# Fitting an antibody to a bacterial thioredoxin

A loop serine, just past an aspartate and a glutamate at the end of a helix, marks this binding site on thioredoxin from Sinobacterium caligoides. The binder is an antibody Fv. All structures and binding effects here come from computation, not experiment.

Target: MQESLPAYQKDLAVILEHIDRRDSFVLNIVADWCTDCTERQAPLMAGFVERLNDESILTVQLLAQHEKNEYLSPEHCSFVAKLGGHGFPRTVAFINGIADSESYVEVVEEHTMKKLADKFIQKLRAN

Starting design: VH: EVKLVESGGGLVKPGGSLKLSCAASGFTFSDYYMSWVRQTADKRLEWVASIDKDGDAYYSGSVKGRFTISRDIARNILYLQMSSLRSEDTAMYYCARRTLVNNVMNHWGQGTLVTVSS VL: DVVVTQTPLSLPVSLGDQASISCRSSEVNEDSDGNNYLEWYLQKPGQSPKLLIYKASTQFPGVPDRFSGSGSGTDFTLKISRVEAEDLGVYYCFDNRKYQGKFGGGTKLEIK

In silico complex, binder last:
């Protein structure tokens, strides 16, 4: 299973550690049943991650659900609820361990993914 | 895709001058801070100079007043004009691009060797 | 007038050992945002330096998990949990002051 996962996909524990250390990073939240995630956004993710990583912006992905309406754990459910709940794919910046108030749902086209990467670069650059 | 290629190194006598070039490609050159970093034979690294997106220059104390960093935006070339060269300026000179966030040096050229010797 | 002291200068190890490298800056490395802009680079023979760690503890993408950074203020540490042959080379810390900065003197990681 893990040998077939993208390098940017991480367990919740890893993401929580980044938050606890007050890291700044971009989090992408997906679900296996979500065709916008698996068919539309997934082919664009490597380029999106590479664009942000090249600017020293840590970019990671969390799988929230295998099946519709069924989180991987109660902890996944609680975490995703704090970030806006059900709505996949969702992408949000963390700034010094704190989730930005604005998140972006269903950004699944090449043009809008590129604009989203530029927007995150601007959000994190301002400091 | 980001590529940085230094050139212009060589042998020069003390008191002489030399101009280094760094050809850049694969990014919007005018948006980025860039730096020169040198490495002496004992493997010590020293930041030498930086130029920001607005063209403002910054220098280490060891080279201030003798070196000038500049750039040609239209040609995507970073320069280091070195004057009043001393033996302690002998080093491998690298150019590096600094990231827009956190200002880290994640892209370096291969280096060009400057030897200051009589 | 920042001085950056890196220890040890040479670190002989056996493959599989844990390695620890120290970097100390003479002035607090903390920006107004609370972050420590301390970086770690590895230079292998014949190559340019490669970024490993930035902001004291954040791994640059593609860097193996066995590399970790820690510390704050003036004292910083790079650890390698299990040294592999590809890790051999010279390690440098860099005290990043945005437009300027100072490298430590380097630590050569080598086989006993």
């Amino acid at each position: 299973m893990q040998e077939s996962l993208p390098a940017y996909q991480k367990d919740l524990a890893v993401i929580l550690e980044h938050i606890d250390r007050r890291d700044s990073f971009v989090l992408n939240i997906v679900a296996d049943w979500c065709t916008d995630c698996t068919e539309r956004q997934a082919p664009l993710m490597a380029g999106f991650v590479e664009r942000l990583n090249d600017e020293s912006i840590l970019t990671v992905q969390l799988l929230a659900q295998h099946e519709k309406n069924e989180y991987l754990s109660p902890e996944h459910c609680s975490f995703v609820a704090k970030l806006g709940g059900h709505g996949f794919p969702r992408t949000v910046a963390f700034i010094n361990g704190i989730a930005d108030s604005e998140s972006y749902v269903e950004v699944v086209e090449e043009h809008t993914m590129k604009k989203l990467a530029d927007k995150f670069i601007q959000k994190l650059r301002a400091n | 895709e980001v590529k940085l290629v230094e050139s212009g190194g060589g042998l020069v006598k003390p008191g002489g001058s030399l101009k280094l070039s760094c050809a850049a490609s694969g990014f919007t050159f005018s948006d980025y801070y860039m730096s020169w970093v040198r490495q002496t034979a004992d493997k010590r690294l020293e930041w030498v100079a930086s130029i920001d997106k607005d063209g403002d220059a910054y220098y280490s104390g060891s080279v201030k007043g003798r070196f000038t960093i500049s750039r040609d935006i239209a040609r995507n070339i970073l320069y280091l004009q070195m004057s009043s060269l001393r033996s302690e300026d002998t080093a491998m000179y690298y150019c590096a691009r600094r990231t827009l966030v956190n200002n880290v040096m994640n892209h370096w050229g291969q280096g060009t060797l400057v030897t200051v010797s009589s | 007038d920042v001085v950056v002291t890196q220890t040890p200068l040479s670190l002989p190890v056996s493959l599989g050992d844990q390695a620890s490298i120290s970097c100390r800056s003479s002035e607090v490395n903390e920006d107004s945002d609370g972050n420590n802009y301390l970086e770690w680079y590895l230079q292998k023979p014949g190559q340019s330096p490669k970024l490993l760690i930035y902001k004291a503890s954040t791994q640059f993408p593609g860097v193996p998990d066995r590399f970790s950074g820690s510390g704050s203020g003036t004292d910083f540490t790079l650890k390698i949990s299990r040294v592999e042959a590809e890790d051999l080379g010279v390690y440098y810390c860099f005290d990043n002051r945005k437009y300027q900065g100072k490298f430590g003197g380097g630590t050569k990681l080598e086989i006993k």

Binder residues carry H: or L: for the heavy or light chain, and target residues have no prefix. Numbering is sequential along each chain, making that trio D54, E55 and S56.

## Trial 1: H:V101W

Does H:V101W help or harm binding? It is predicted to harm it badly. In CDR-H3, the valine rests against I57 and L124 while its backbone hydrogen-bonds to S56. Tryptophan yields no reliable bound structure, perhaps because its rings are too bulky.

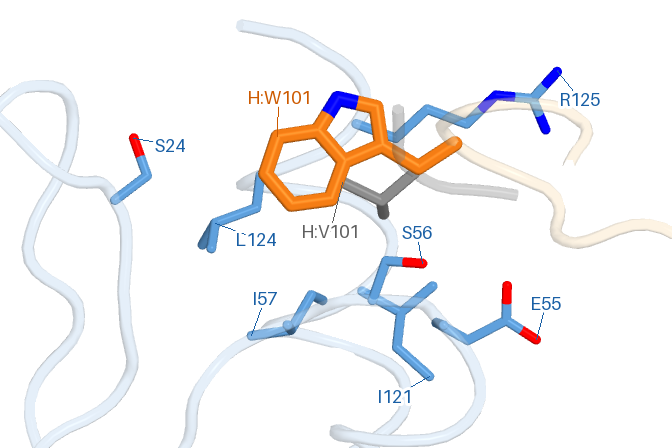
H:V101W near S56, I57 and L124, with the old side chain gray, the new one orange and target residues blue. Here and below, any dashes link polar atoms that lie close in one sampled model; some don't hold up in repeat predictions, and the text doesn't count them.

## Trial 2: L:T58R

What happens to binding with L:T58R? Predicted binding goes up, and this becomes the running best. The CDR-L2 threonine only grazes D23. Arginine forms a salt bridge with it and hydrogen-bonds to the R21 backbone. These gains apparently outweigh the nearby positive charge of R21 and the loss of contact between H:T99 and S56.

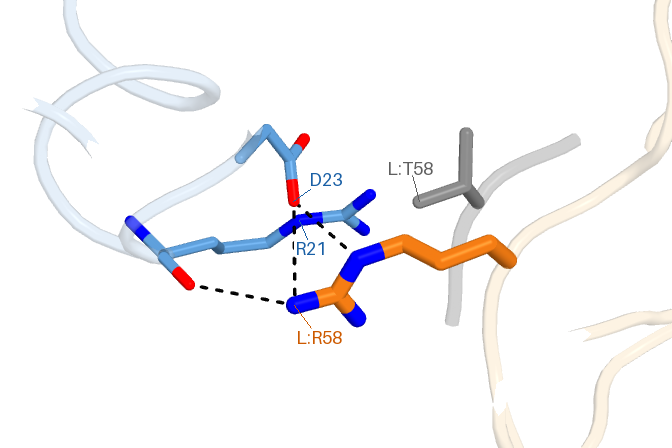
L:T58R beside R21 and D23.

## Trial 3: H:V101I

Is H:V101I better, worse or a tie? Worse, by prediction. Isoleucine keeps the contacts with S56 and I57 but trades L124 for I121 and R125, while H:R97 loses a salt bridge to E55. Even one extra carbon may shift how the loop sits.

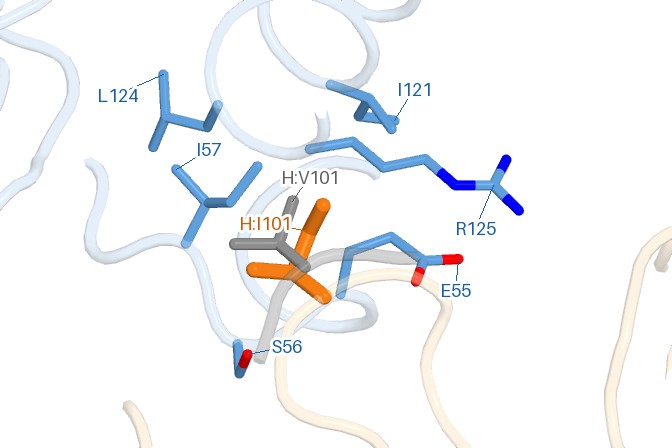
H:V101I among I57, I121, L124 and R125.

## Trial 4: L:Y54T

Would L:Y54T strengthen the grip? No, modelled binding stays about level, and the mutation is not kept. The framework tyrosine lies against S56 and hydrogen-bonds to its backbone. Threonine hardly reaches it, and the H:V101 backbone bond to S56 also goes, suggesting that these contacts bring little net benefit.

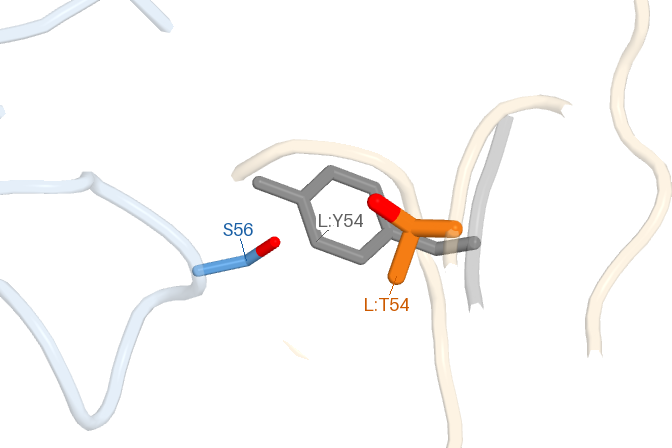
L:Y54T next to S56.

## Trial 5: L:F60K

Would L:F60K make a better binder? Probably not; it is predicted to be far worse. The CDR-L2 phenylalanine leans on S56, whereas lysine finds no lasting partner. Hydrogen bonds from H:V101 and H:N102 to S56, and from H:N106 to D54, disappear too, so the ring may brace the neighbouring heavy-chain loop.

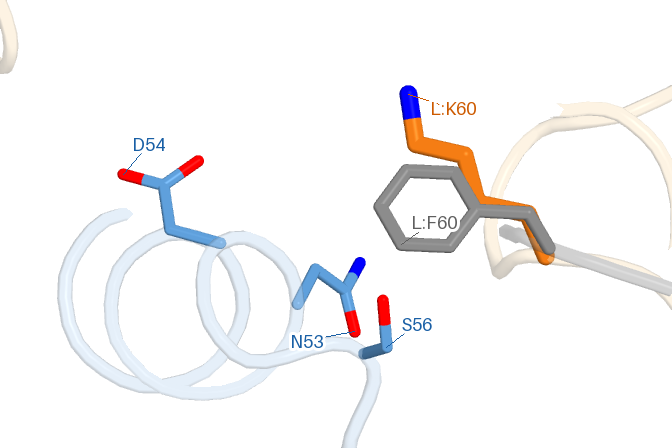
L:F60K with N53, D54 and S56.

## Trial 6: H:N106Q

Is H:N106Q a help or a harm? A harm to predicted binding. This CDR-H3 asparagine hydrogen-bonds to the side chain and backbone of D54. Glutamine offers the same amide on a longer arm yet only brushes D54, which suggests that exact reach matters.

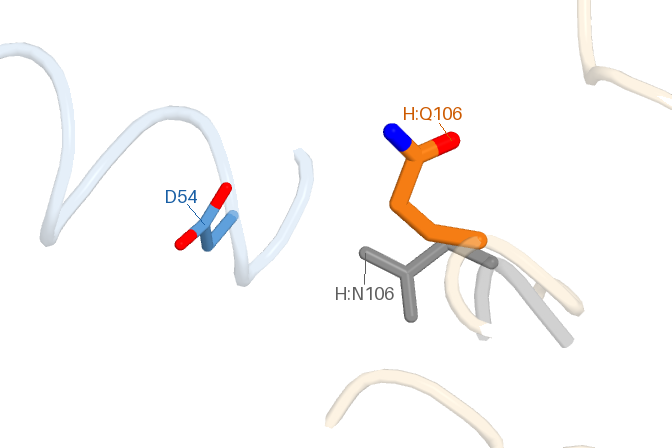
H:N106Q beside D54.

## Trial 7: H:T99I

How does binding respond to H:T99I? It is expected to fall sharply. In the running best, this CDR-H3 threonine sits against E55. Isoleucine removes the hydroxyl and adds nonpolar bulk, plausibly a poor match beside an acid, but there is no dependable pose to confirm that.

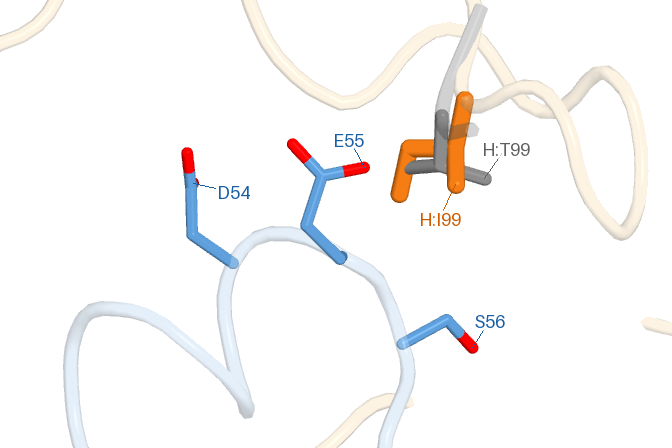
H:T99I near D54, E55 and S56.

## Trial 8: H:T99H

Does H:T99H win, lose or tie? It loses heavily in the prediction. Replacing the threonine against E55 with a polar ring also leaves the binding geometry uncertain. Since isoleucine and histidine are both larger than threonine, limited room is a likelier explanation than polarity alone.

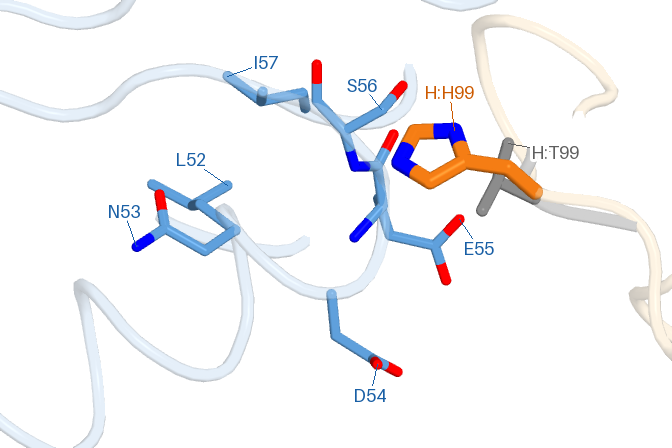
H:T99H laid onto the earlier design's pose, near D54, E55 and S56.

## Trial 9: H:N106K

Would H:N106K tighten the hold? No, the computed grip weakens. Lysine could in principle pair with D54, but it gives up the asparagine's hydrogen bonds and scarcely meets the acid. Although H:T99 regains contact with S56, H:R97 and H:H107 lose bonds to D54, and H:V101 its bond to S56. As with glutamine, the side chain may be too long.

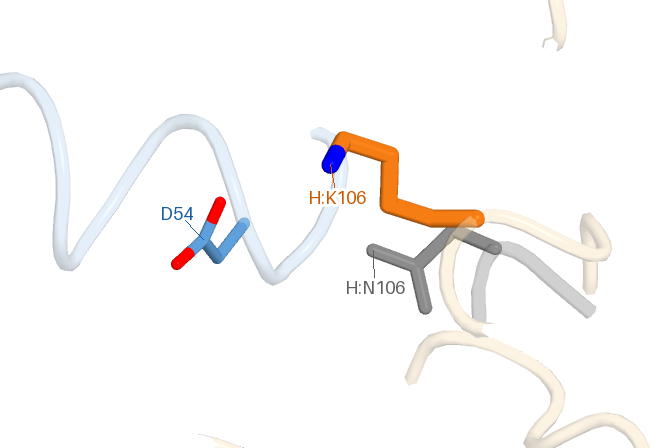
H:N106K beside D54.

## Trial 10: H:R97H

Would H:R97H improve the design? Probably not; predicted binding is much poorer. The CDR-H3 arginine forms salt bridges with D54 and E55. Histidine, shorter and mostly neutral, merely skims E55, and L:R58 loses its bond to the R21 backbone. The missing charge pairing is the likely cause.

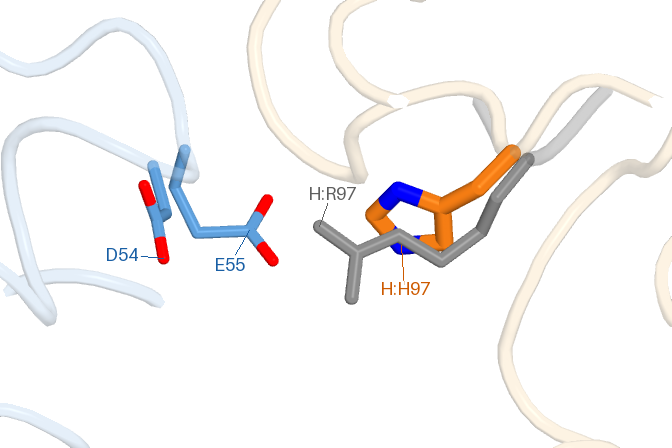
H:R97H with D54 and E55.

## Trial 11: L:P61R

Does L:P61R help or hurt? It is predicted to hurt severely. The CDR-L2 proline nestles against N53, and with arginine no trustworthy pose emerges. Proline's compact, rigid ring may maintain a local shape that a long, flexible side chain cannot.

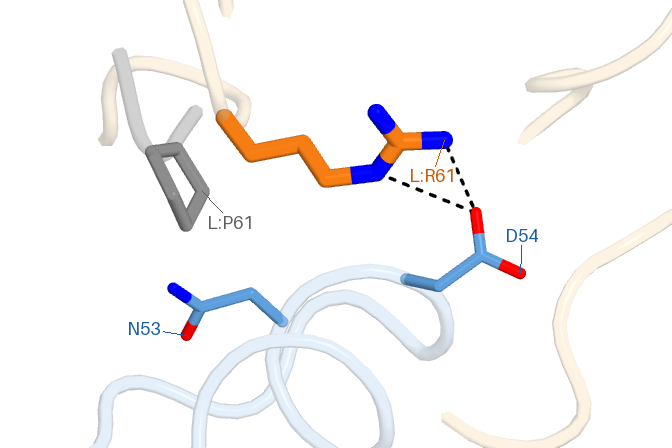
L:P61R near N53 and D54.

## Trial 12: H:V101L

Which way does binding move with H:V101L? Steeply down, according to the model. Valine's fit against I57 and L124 gives way to an uncertain pose. Leucine, isoleucine and tryptophan are all hydrophobic and all larger than valine, so size seems to be the constraint.

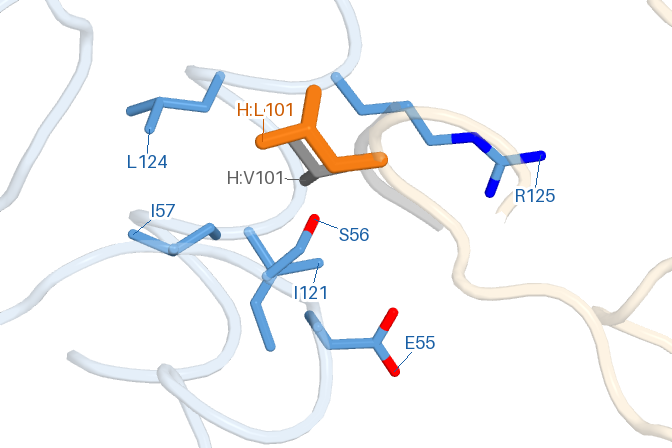
H:V101L among S56, I57, I121 and L124.

## Trial 13: H:L100Y

Is H:L100Y better, worse or level? Far worse, as computed. This CDR-H3 leucine touches E55, I121 and R125, and its backbone hydrogen-bonds to E55. The tyrosine variant cannot be placed with confidence, possibly because its long, flat ring does not fit the same space.

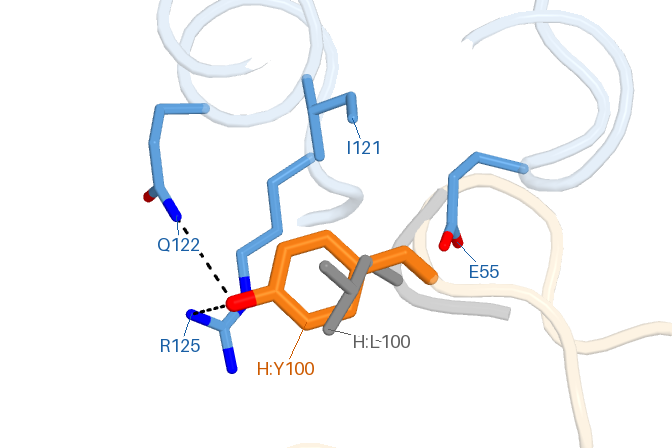
H:L100Y near E55, I121, Q122 and R125.

## Trial 14: L:Y54L

Would L:Y54L give a firmer grip? Yes, predicted binding strengthens, and the mutation joins L:T58R in the running best. Leucine gives up the tyrosine's hydrogen bond and hardly contacts S56. Elsewhere, H:V101 meets I121, L:P61 meets S56, and L:R58 loses its hydrogen bond and its like-charge encounter with R21. Threonine also withdraws from S56 without any gain, so leucine may help indirectly, by letting its neighbours settle differently.

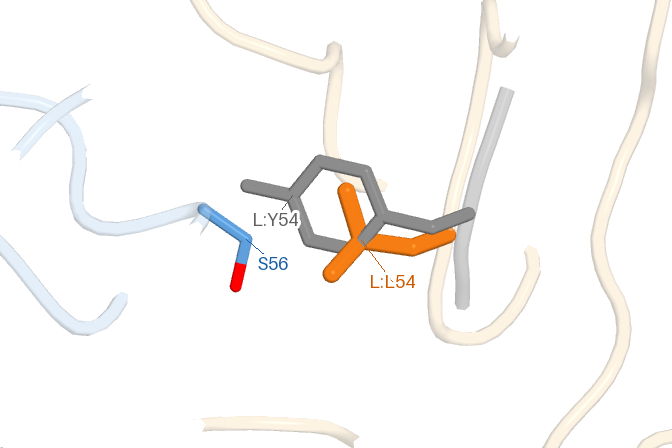
L:Y54L next to S56.

## Trial 15: H:Y32R

Would H:Y32R make the binder better? Probably, yes; the prediction improves, giving a new running best. The CDR-H1 tyrosine lies against E55 and hydrogen-bonds to it, while arginine makes a salt bridge, which likely suits this acidic patch better. The H:D31 backbone now bonds to R125, H:R97 bonds to the D54 backbone, and H:T99 touches S56. In exchange, S56 loses its bond to H:V101 and its contact with L:P61.

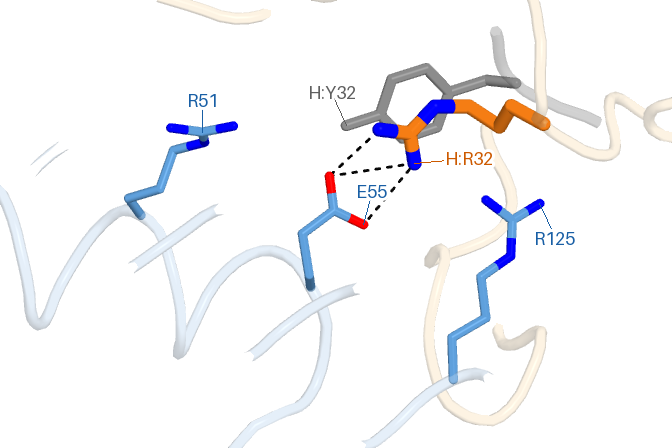
H:Y32R with R51, E55 and R125.

## Trial 16: H:V104L

Does H:V104L help or harm? Neither, really, in the prediction, so the running best stands. Valine and leucine alike only graze S56 from this CDR-H3 position, which probably leaves the extra carbon little to gain or disturb.

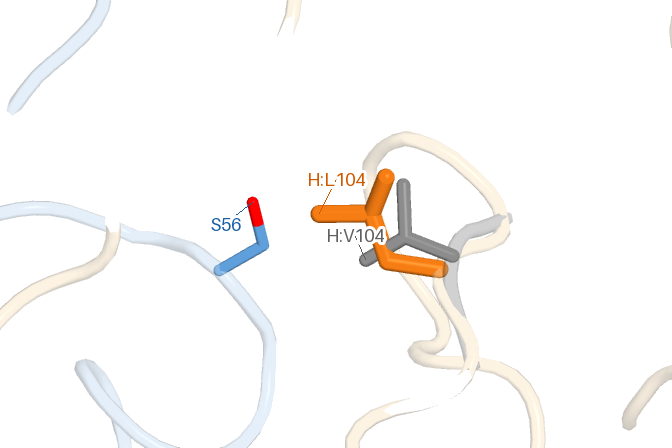
H:V104L near S56.

## What the target asks of a binder

The overall best is H:Y32R+L:Y54L+L:T58R, predicted to bind far better than the starting design, with a confidently modelled interface.

Final design: VH: EVKLVESGGGLVKPGGSLKLSCAASGFTFSDRYMSWVRQTADKRLEWVASIDKDGDAYYSGSVKGRFTISRDIARNILYLQMSSLRSEDTAMYYCARRTLVNNVMNHWGQGTLVTVSS VL: DVVVTQTPLSLPVSLGDQASISCRSSEVNEDSDGNNYLEWYLQKPGQSPKLLILKASRQFPGVPDRFSGSGSGTDFTLKISRVEAEDLGVYYCFDNRKYQGKFGGGTKLEIK

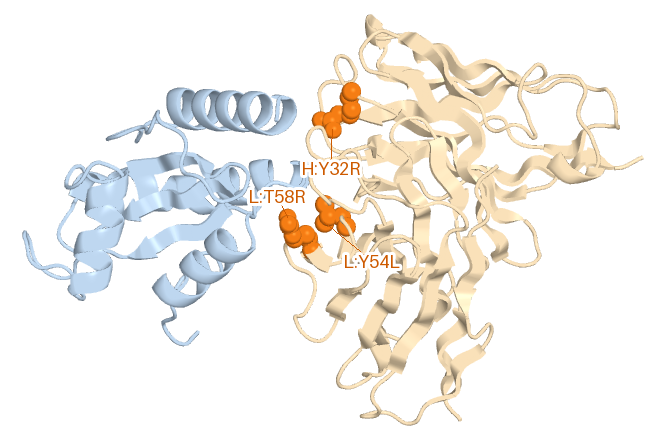
The final complex, with the target pale blue, the binder pale orange and side chains that differ from the start as orange spheres.

The predictions favor arginine where it can reach the target's acids: H:R97 at D54 and E55, H:R32 at E55, and L:R58 at D23. Positive charge alone seems insufficient, since the short amide of H:N106, which bonds to D54 alongside H:H107, fares better than lysine or glutamine.

Around N53 and S56, they favor keeping the rings of L:F60 and L:P61, with H:N102 supplying a hydrogen bond to the serine. In the nearby framework, L:L54 does better than tyrosine or threonine despite little direct contact.

Along CDR-H3, they favor the modest side chains of H:T99, H:L100 and H:V101, fitted against E55, S56, I57 and the helix bearing I121, L124 and R125. The changes to avoid, by these predictions, are adding bulk to that stretch, lengthening H:N106, removing the charge of H:R97, and putting long, positive side chains in place of L:F60 or L:P61.